# Exploring a minibinder against a DUF4298 protein

The target is a DUF4298 domain-containing protein from Eubacteriales.

Target sequence: MINDPHLQEAILRIRKMEKCFDMLLTARKKPIDPVHEKTLLAALKKYYEGGLWLYDYELDEKGLLPKDLKRGVLSQDAVYDFLSEIK

Starting minibinder: DEELEFLDELFYFSYDEDGRLRIYDLDTGDLIESVEIDSEEDALEFIEEFVEEMKEEIEEEFGEDVDFYVDMDFFEDEDGLDVMMLLMYEFSN

In silico complex, binder last:
């Protein structure tokens, strides 16, 4: 439910990872501090590979996430494709 | 009113082998603070204090009940500790 503590936690996590992913995508065109990029990438890999991405993806499939929440990071292949390109 | 505004800021905290905790605003890339810290435990305590100070500054600026939400990722390796943090806050206008 929208008042579920786990749902609120997921929404915050999705906002964080959306910003993270946007910064990494932008960094491909305009280089950023390599130390910052390394941390952003580590966070994205942890999210995608650690099970939380799938949990949030399933929330989206169930229609439990707010309609106005930006969530390009949850698109089916976006993160997989990005991570595959950088190895 | 129920016309709520949301703002969020992404921070990066770096504590490495030189014993310095560096705090960056990731949205701008700016170094906010650099301080000498004796241990990772003390660095974590400083991060908590930094967050509370930020909340106080935000409350002073907006002058209203402000709701804060914090989400952190912690990374440790042989070089030290890194933390990525989202601070989101909600206020009525």
């Amino acid at each position: 439910m929208i008042n579920d503590p786990h749902l609120q936690e997921a929404i915050l996590r999705i906002r964080k990872m959306e910003k993270c992913f946007d910064m990494l995508l932008t960094a491909r065109k305009k280089p950023i501090d390599p130390v910052h990029e390394k941390t952003l990438l580590a966070a994205l890999k942890k999210y995608y590979e650690g099970g939380l991405w799938l949990y949030d993806y399933e929330l989206d499939e169930k229609g439990l996430l707010p309609k106005d929440l930006k969530r390009g990071v949850l698109s089916q292949d976006a993160v997989y494709d990005f991570l595959s390109e950088i190895k | 009113d129920e016309e709520l505004e949301f703002l969020d800021e992404l921070f990066y905290f770096s504590y490495d082998e030189d014993g310095r905790l560096r705090i960056y605003d990731l949205d701008t890339g700016d170094l906010i603070e650099s301080v000498e810290i004796d241990s990772e435990e003390d660095a974590l305590e400083f991060i908590e204090e930094f967050v509370e100070e930020m909340k106080e500054e935000i409350e002073e600026e907006f002058g209203e009940d402000v709701d804060f939400y914090v989400d952190m990722d912690f990374f440790e390796d042989e070089d030290g500790l890194d933390v990525m943090m989202l601070l989101m806050y909600e206020f009525s206008n």

All structures and binding effects described here are predicted by computer, not measured.

## Step 1

Q: What does Phe75Trp + Asp79Ser do to the starting binder, our first template?

A: The calculation disfavors it. On binder strand 4, Phe75 rests against the target's Thr39, Ala42, Ala43 and Lys46, and the larger tryptophan keeps all but Lys46. Loop position 79 has no lasting contact either way. Extra bulk may fit poorly at 75, though neither change is tested alone.

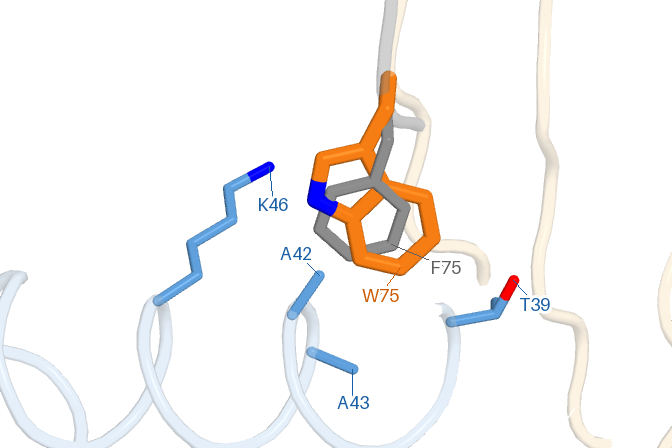
Phe75Trp beside target Thr39, Ala42, Ala43 and Lys46, with the old side chain gray, the new one orange and target residues blue. These views use one predicted model apiece and draw its polar contacts as dashes; the discussion ignores those that don't recur across predictions.

## Step 2

Q: How does Phe6Gln fare on strand 1?

A: It is disfavored. Phe6 only grazes target Arg15, and glutamine makes no stable contact. The binder nevertheless shifts, gaining packing on target Lys16, Thr39 and Ala43 but losing some on Lys19 and Met23. The effect may therefore be indirect.

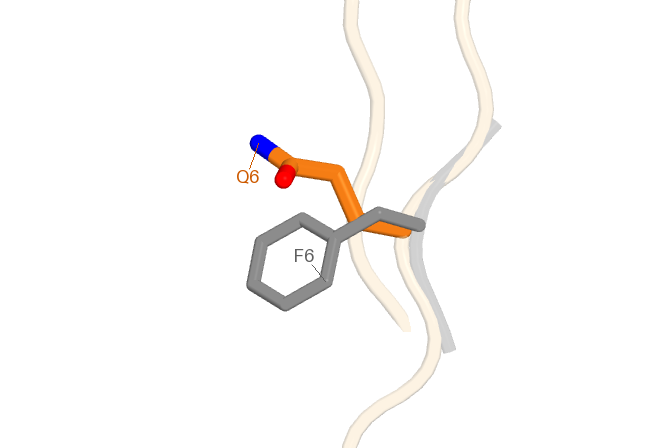
Phe6Gln, with the old binder overlaid on the new pose and no target residue near enough to draw.

## Step 3

Q: What happens with Asp8Tyr?

A: The calculation strongly disfavors it and finds no reliable binding arrangement. Asp8, on strand 1, forms salt bridges with target Arg15 and Lys19. Neutral tyrosine cannot make these, which may contribute.

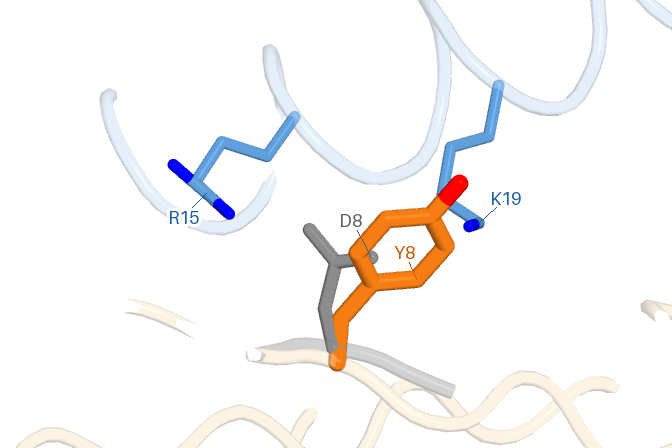
Asp8Tyr overlaid on the earlier pose, near target Arg15 and Lys19.

## Step 4

Q: What comes of Leu10Arg + Tyr69Asn?

A: This pair is heavily disfavored, and its placement is uncertain. In the template, Leu10 on strand 1 lies against target Lys19 and Met23, while Tyr69 on strand 4 covers target Leu12. A positive charge beside lysine and reduced nonpolar cover are both plausible costs.

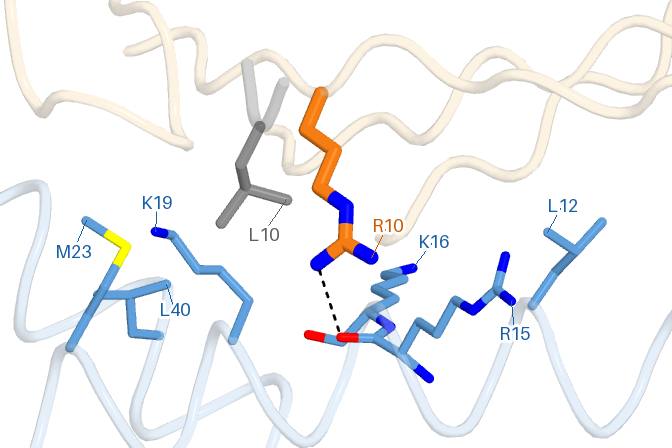
Leu10Arg amid target residues including Arg15, Lys16, Lys19 and Met23.

## Step 5

Q: How is Met72Tyr + Leu86Glu + Met88Arg judged?

A: It is sharply disfavored, with no dependable model of the complex. Met72 hardly reaches the target, but Leu86 and Met88 on strand 5 together cover target Leu12, Arg15, Lys16 and Lys19. Arginine and lysine have long hydrocarbon stems, so this charged patch may still need nonpolar partners.

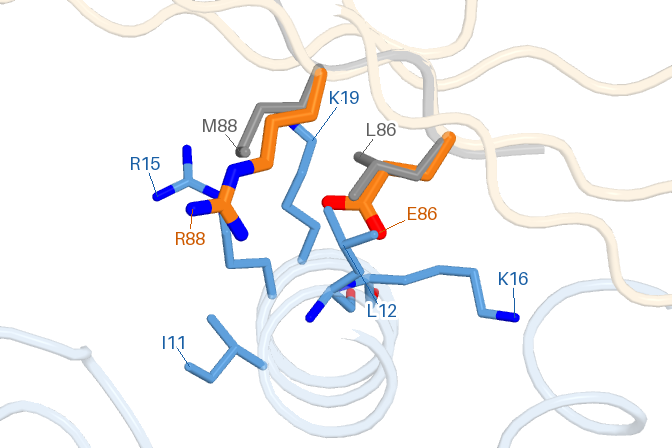
Leu86Glu + Met88Arg overlaid on the earlier pose, near target Leu12, Arg15, Lys16 and Lys19.

## Step 6

Q: What is the effect of Phe6Arg + Phe75Leu?

A: The calculation favors it, and it becomes the template. Arg6 replaces a glancing contact with a salt bridge to target Asp68. The smaller Leu75 keeps target Thr39 and Ala43 while releasing Ala42 and Lys46, and the backbone of binder Phe74 gains a hydrogen bond to Lys46. Either change could be responsible.

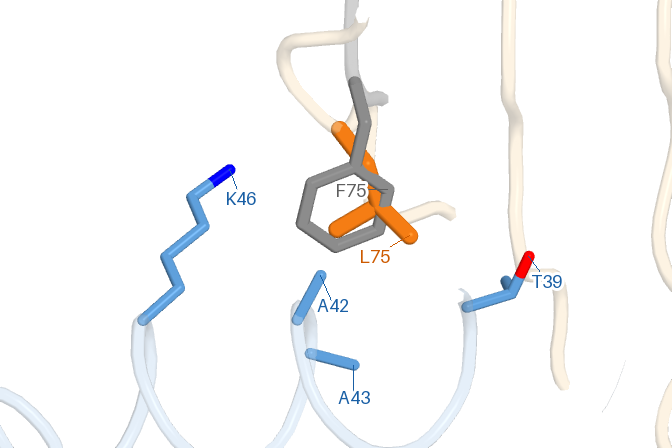
Phe75Leu beside target Thr39, Ala42, Ala43 and Lys46.

## Step 7

Q: What follows from Tyr24Gln + Leu26Phe + Leu86Ile?

A: The trio is strongly disfavored and cannot be placed with confidence. In the template, Tyr24 on strand 2 and Leu26 in the next loop both touch target His36, while Leu86 covers target Arg15, Lys16 and Lys19. Removing a ring, adding another and moving a branch could each disturb the fit.

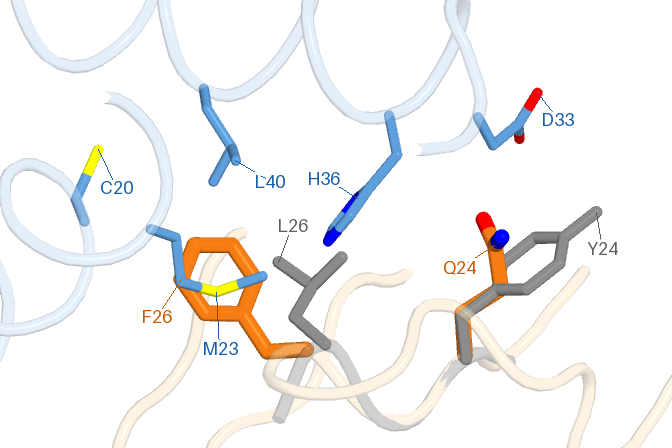
Leu26Phe + Tyr24Gln near target Met23, His36 and Leu40.

## Step 8

Q: Where does Asp8Phe + Tyr12Leu + Asp71Asn lead?

A: The calculation is essentially indifferent, so the template stays. Phe8 gives up both salt bridges but leans on target Arg15. Binder Leu12 retains target His36 and Thr39 and loses Val35. Asn71 swaps a salt bridge to target Lys16 for a hydrogen bond and touches target Leu12. Given this result, lost charge alone seems an incomplete explanation for step 3.

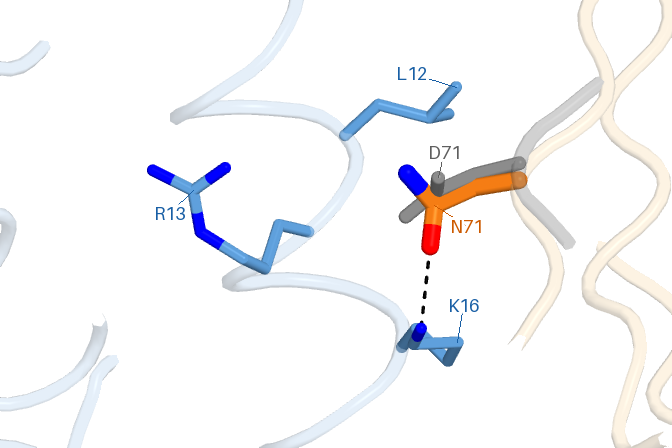
Asp71Asn near target Leu12, Arg13 and Lys16.

## Step 9

Q: What does Leu26Tyr do by itself?

A: It is heavily disfavored. Like leucine, tyrosine touches target Met23 and His36, and it adds packing on Leu40 and a hydrogen bond to His36. Binder Leu10 loses target Met23, but the contacts do not readily explain so large a penalty.

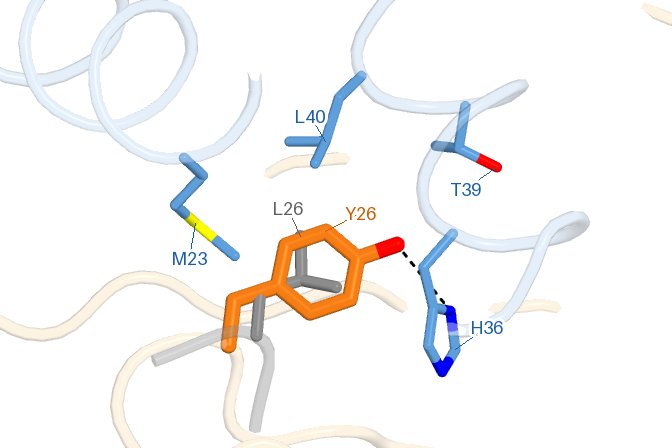
Leu26Tyr among target Met23, His36, Thr39 and Leu40.

## Step 10

Q: How does Tyr69Lys + Leu75Trp compare with the template?

A: The calculation disfavors it by a wide margin. Tyr69 packs against target Gln8 and Leu12, whereas lysine just brushes Leu12. Trp75 leaves target Thr39 and Ala43 for Lys46, Tyr47 and Leu52, hydrogen bonding to the Lys46 backbone. The whole binder moves, suggesting that the new contacts come at the expense of the original fit.

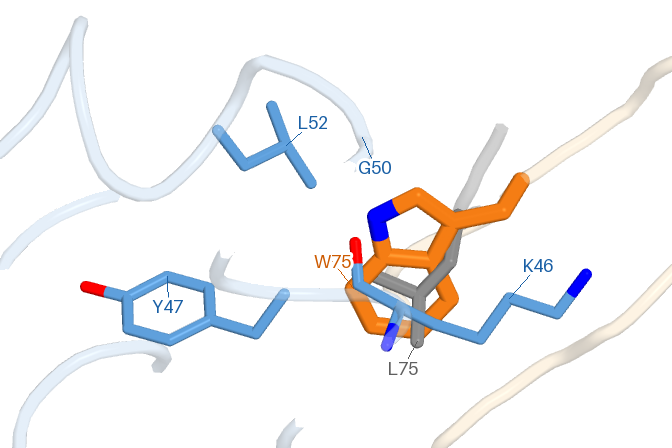
Leu75Trp near target Lys46, Tyr47 and Leu52, with the old binder overlaid on the new pose.

## Step 11

Q: What about Asp77Leu on strand 4?

A: This change is favored and enters the template. Aspartate scarcely meets target Lys38, while leucine settles against Lys38, Thr39 and Ala42. It probably helps by extending nonpolar cover along the target helix next to binder Leu75.

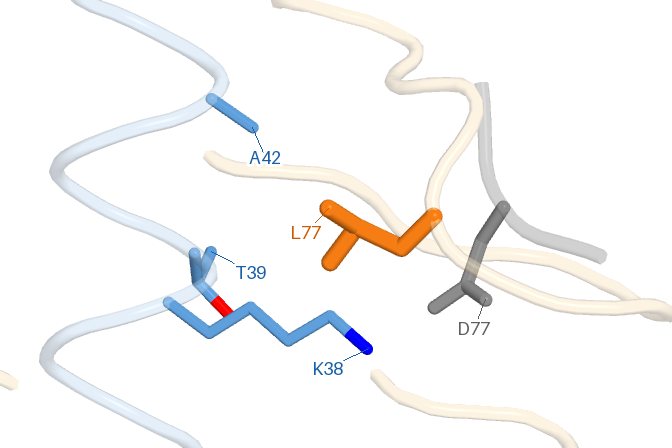
Asp77Leu beside target Lys38, Thr39 and Ala42.

## Step 12

Q: What results from Arg6Tyr + Leu26Glu + Asp27Lys?

A: The set is strongly disfavored. Tyr6 and Glu26 preserve the template's packing on target Arg15 and His36, respectively, and each adds a hydrogen bond. However, loop residue 27 turns a salt bridge with target Lys19 into a meeting of positive charges, and binder Asp8 loses its bridge to Arg15. Repulsion is a likely contributor, though it is not isolated.

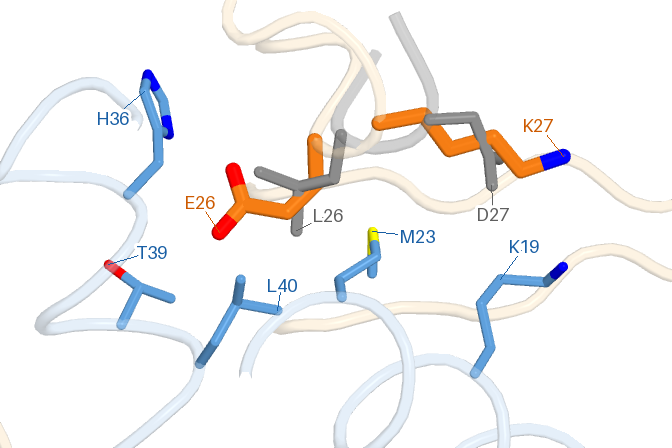
Leu26Glu + Asp27Lys near target Lys19, Met23 and His36.

## Step 13

Q: How does the calculation treat Leu75His?

A: It disfavors the change markedly. Histidine touches target Ala42 and Ala43 instead of Thr39 and Ala43, and neighboring binder Leu77 loses Thr39 and Ala42. A polar ring seems ill suited to this alanine-lined surface.

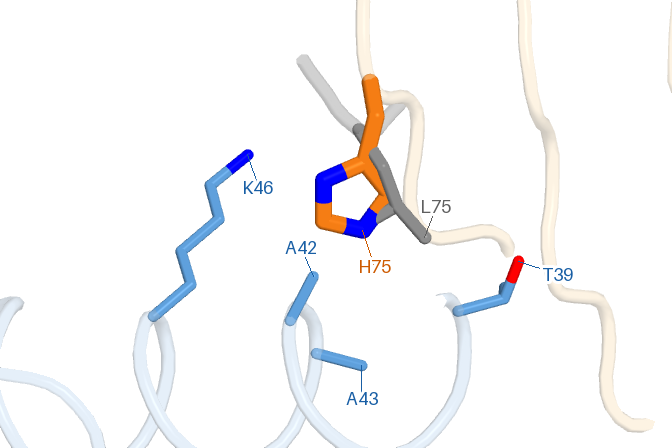
Leu75His beside target Thr39, Ala42, Ala43 and Lys46.

## Step 14

Q: What is the outcome of Phe74Asp + Leu75Met?

A: Together they are heavily disfavored. Methionine keeps leucine's contacts with target Thr39 and Ala43, but position 74 loses its backbone hydrogen bond to target Lys46. Aspartate is a poor strand former and may unsettle strand 4, although methionine's flexibility could also matter.

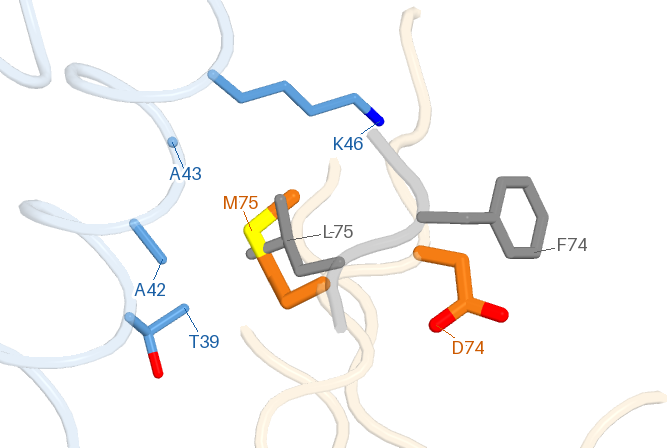
Leu75Met + Phe74Asp near target Thr39, Ala42, Ala43 and Lys46.

## Step 15

Q: And Leu75Asp?

A: The calculation strongly disfavors it. Position 75 abandons target Thr39 and Ala43 for a salt bridge with Lys19 as the binder shifts, and binder Asp73 loses its bridge to target Lys16. The original nonpolar site probably accommodates a charge poorly.

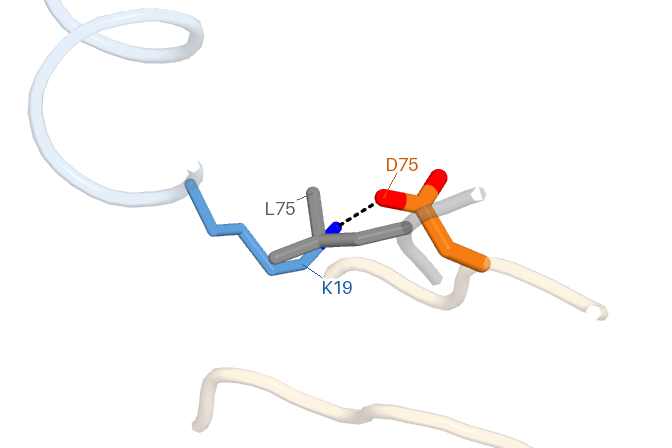
Asp replacing Leu75 near target Lys19, with the old binder overlaid on the new pose.

## Step 16

Q: What does Asp71Tyr + Met84Phe bring?

A: It is sharply disfavored, leaving no trustworthy arrangement. In the template, Asp71 touches target Leu12 and pairs with Lys16, while Met84 on strand 5 reaches target Lys16, Cys20 and Ala43. Two rigid rings may crowd this central region.

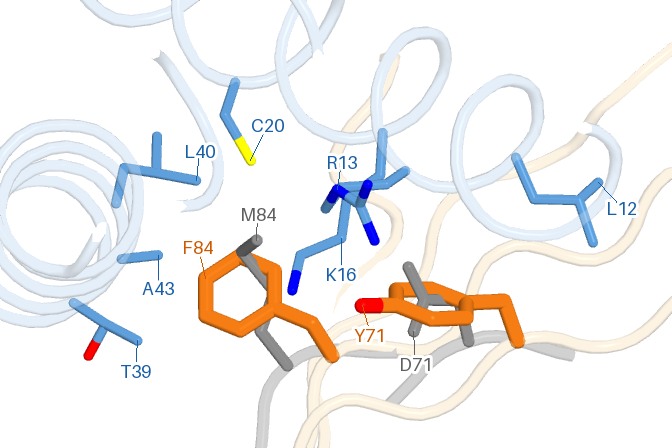
Met84Phe + Asp71Tyr amid target residues including Leu12, Lys16, Cys20 and Ala43.

## Step 17

Q: How does Leu26Tyr fare now that the template carries Leu77?

A: Again it is heavily disfavored. Leucine here touches only target His36, while tyrosine also reaches Met23 and Leu40 and hydrogen bonds to Thr39. The contacts leave the penalty unexplained, and show that touching more of the target need not improve a design.

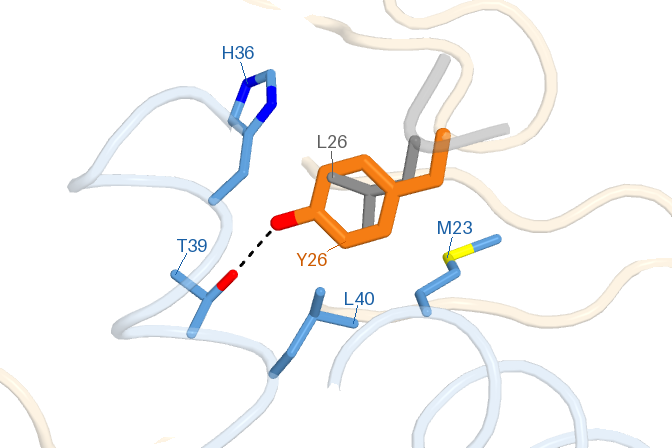
Leu26Tyr among target Met23, His36, Thr39 and Leu40.

## Step 18

Q: What happens with Tyr12Arg + Ile32Leu + Met84Leu?

A: The calculation favors the combination, which becomes the template. On strand 1, Arg12 keeps tyrosine's packing on target Val35 and Thr39, adds His36, and hydrogen bonds to His36 and Thr39. Leu84 retains target Cys20 and exchanges Lys16 and Ala43 for Leu40. Position 32 stays off the interface. Binder Asp82 gains a hydrogen bond to Thr39, while Leu77 loses Thr39 and Ala42. The new polar contacts may help, but no change can be credited alone.

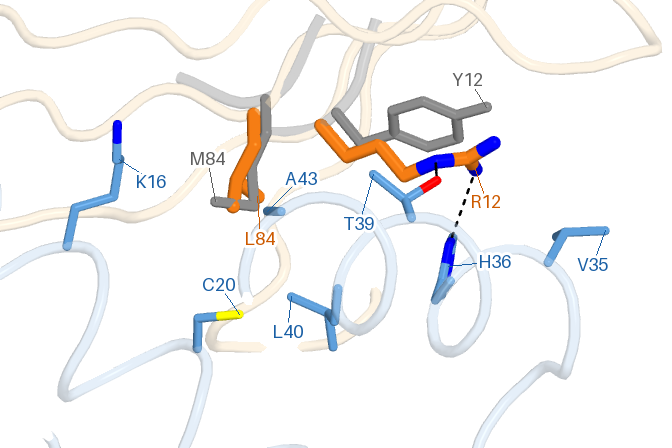
Met84Leu + Tyr12Arg near target residues including Cys20, Val35, His36, Thr39 and Leu40.

## The resulting design

The best design comes from step 18 and carries Phe6Arg + Tyr12Arg + Ile32Leu + Phe75Leu + Asp77Leu + Met84Leu. The calculation strongly favors it over the start and models its interface with confidence.

Final sequence: DEELERLDELFRFSYDEDGRLRIYDLDTGDLLESVEIDSEEDALEFIEEFVEEMKEEIEEEFGEDVDFYVDMDFLELEDGLDVLMLLMYEFSN

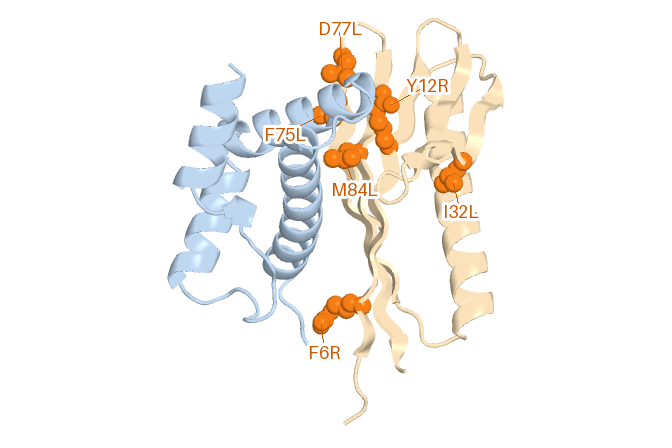
The final complex, with the target pale blue, the binder pale orange and side chains that differ from the start as orange spheres.

## What this target wants

The predictions favor a sheet that lays nonpolar side chains across the target's helices. Binder Leu10 and Leu26 cover target Met23, Leu84 meets Cys20 and Leu40, and Tyr69, Leu86 and Met88 gather around target Leu12. Leucines at binder positions 75 and 77 suit the stretch from target Lys38 to Ala43, with Asp77Leu the only gain traced to a single change.

Polar contacts complete the favored interface. Binder Asp8, Asp27, Asp71 and Asp73 face target Arg15, Lys16 and Lys19, although the charges at 8 and 71 proved replaceable in one combination. Binder Arg12 and Asp82 supply hydrogen bonds around target His36 and Thr39, Tyr24 rests on His36, and the Phe74 backbone bonds to Lys46.

The clearest changes to avoid are tyrosine at binder position 8 or 26, histidine or aspartate at 75, and glutamine at 6. Combined changes also argue, less directly, against tryptophan at 75, positive charges facing target Lys19, and charged residues at binder positions 86 and 88.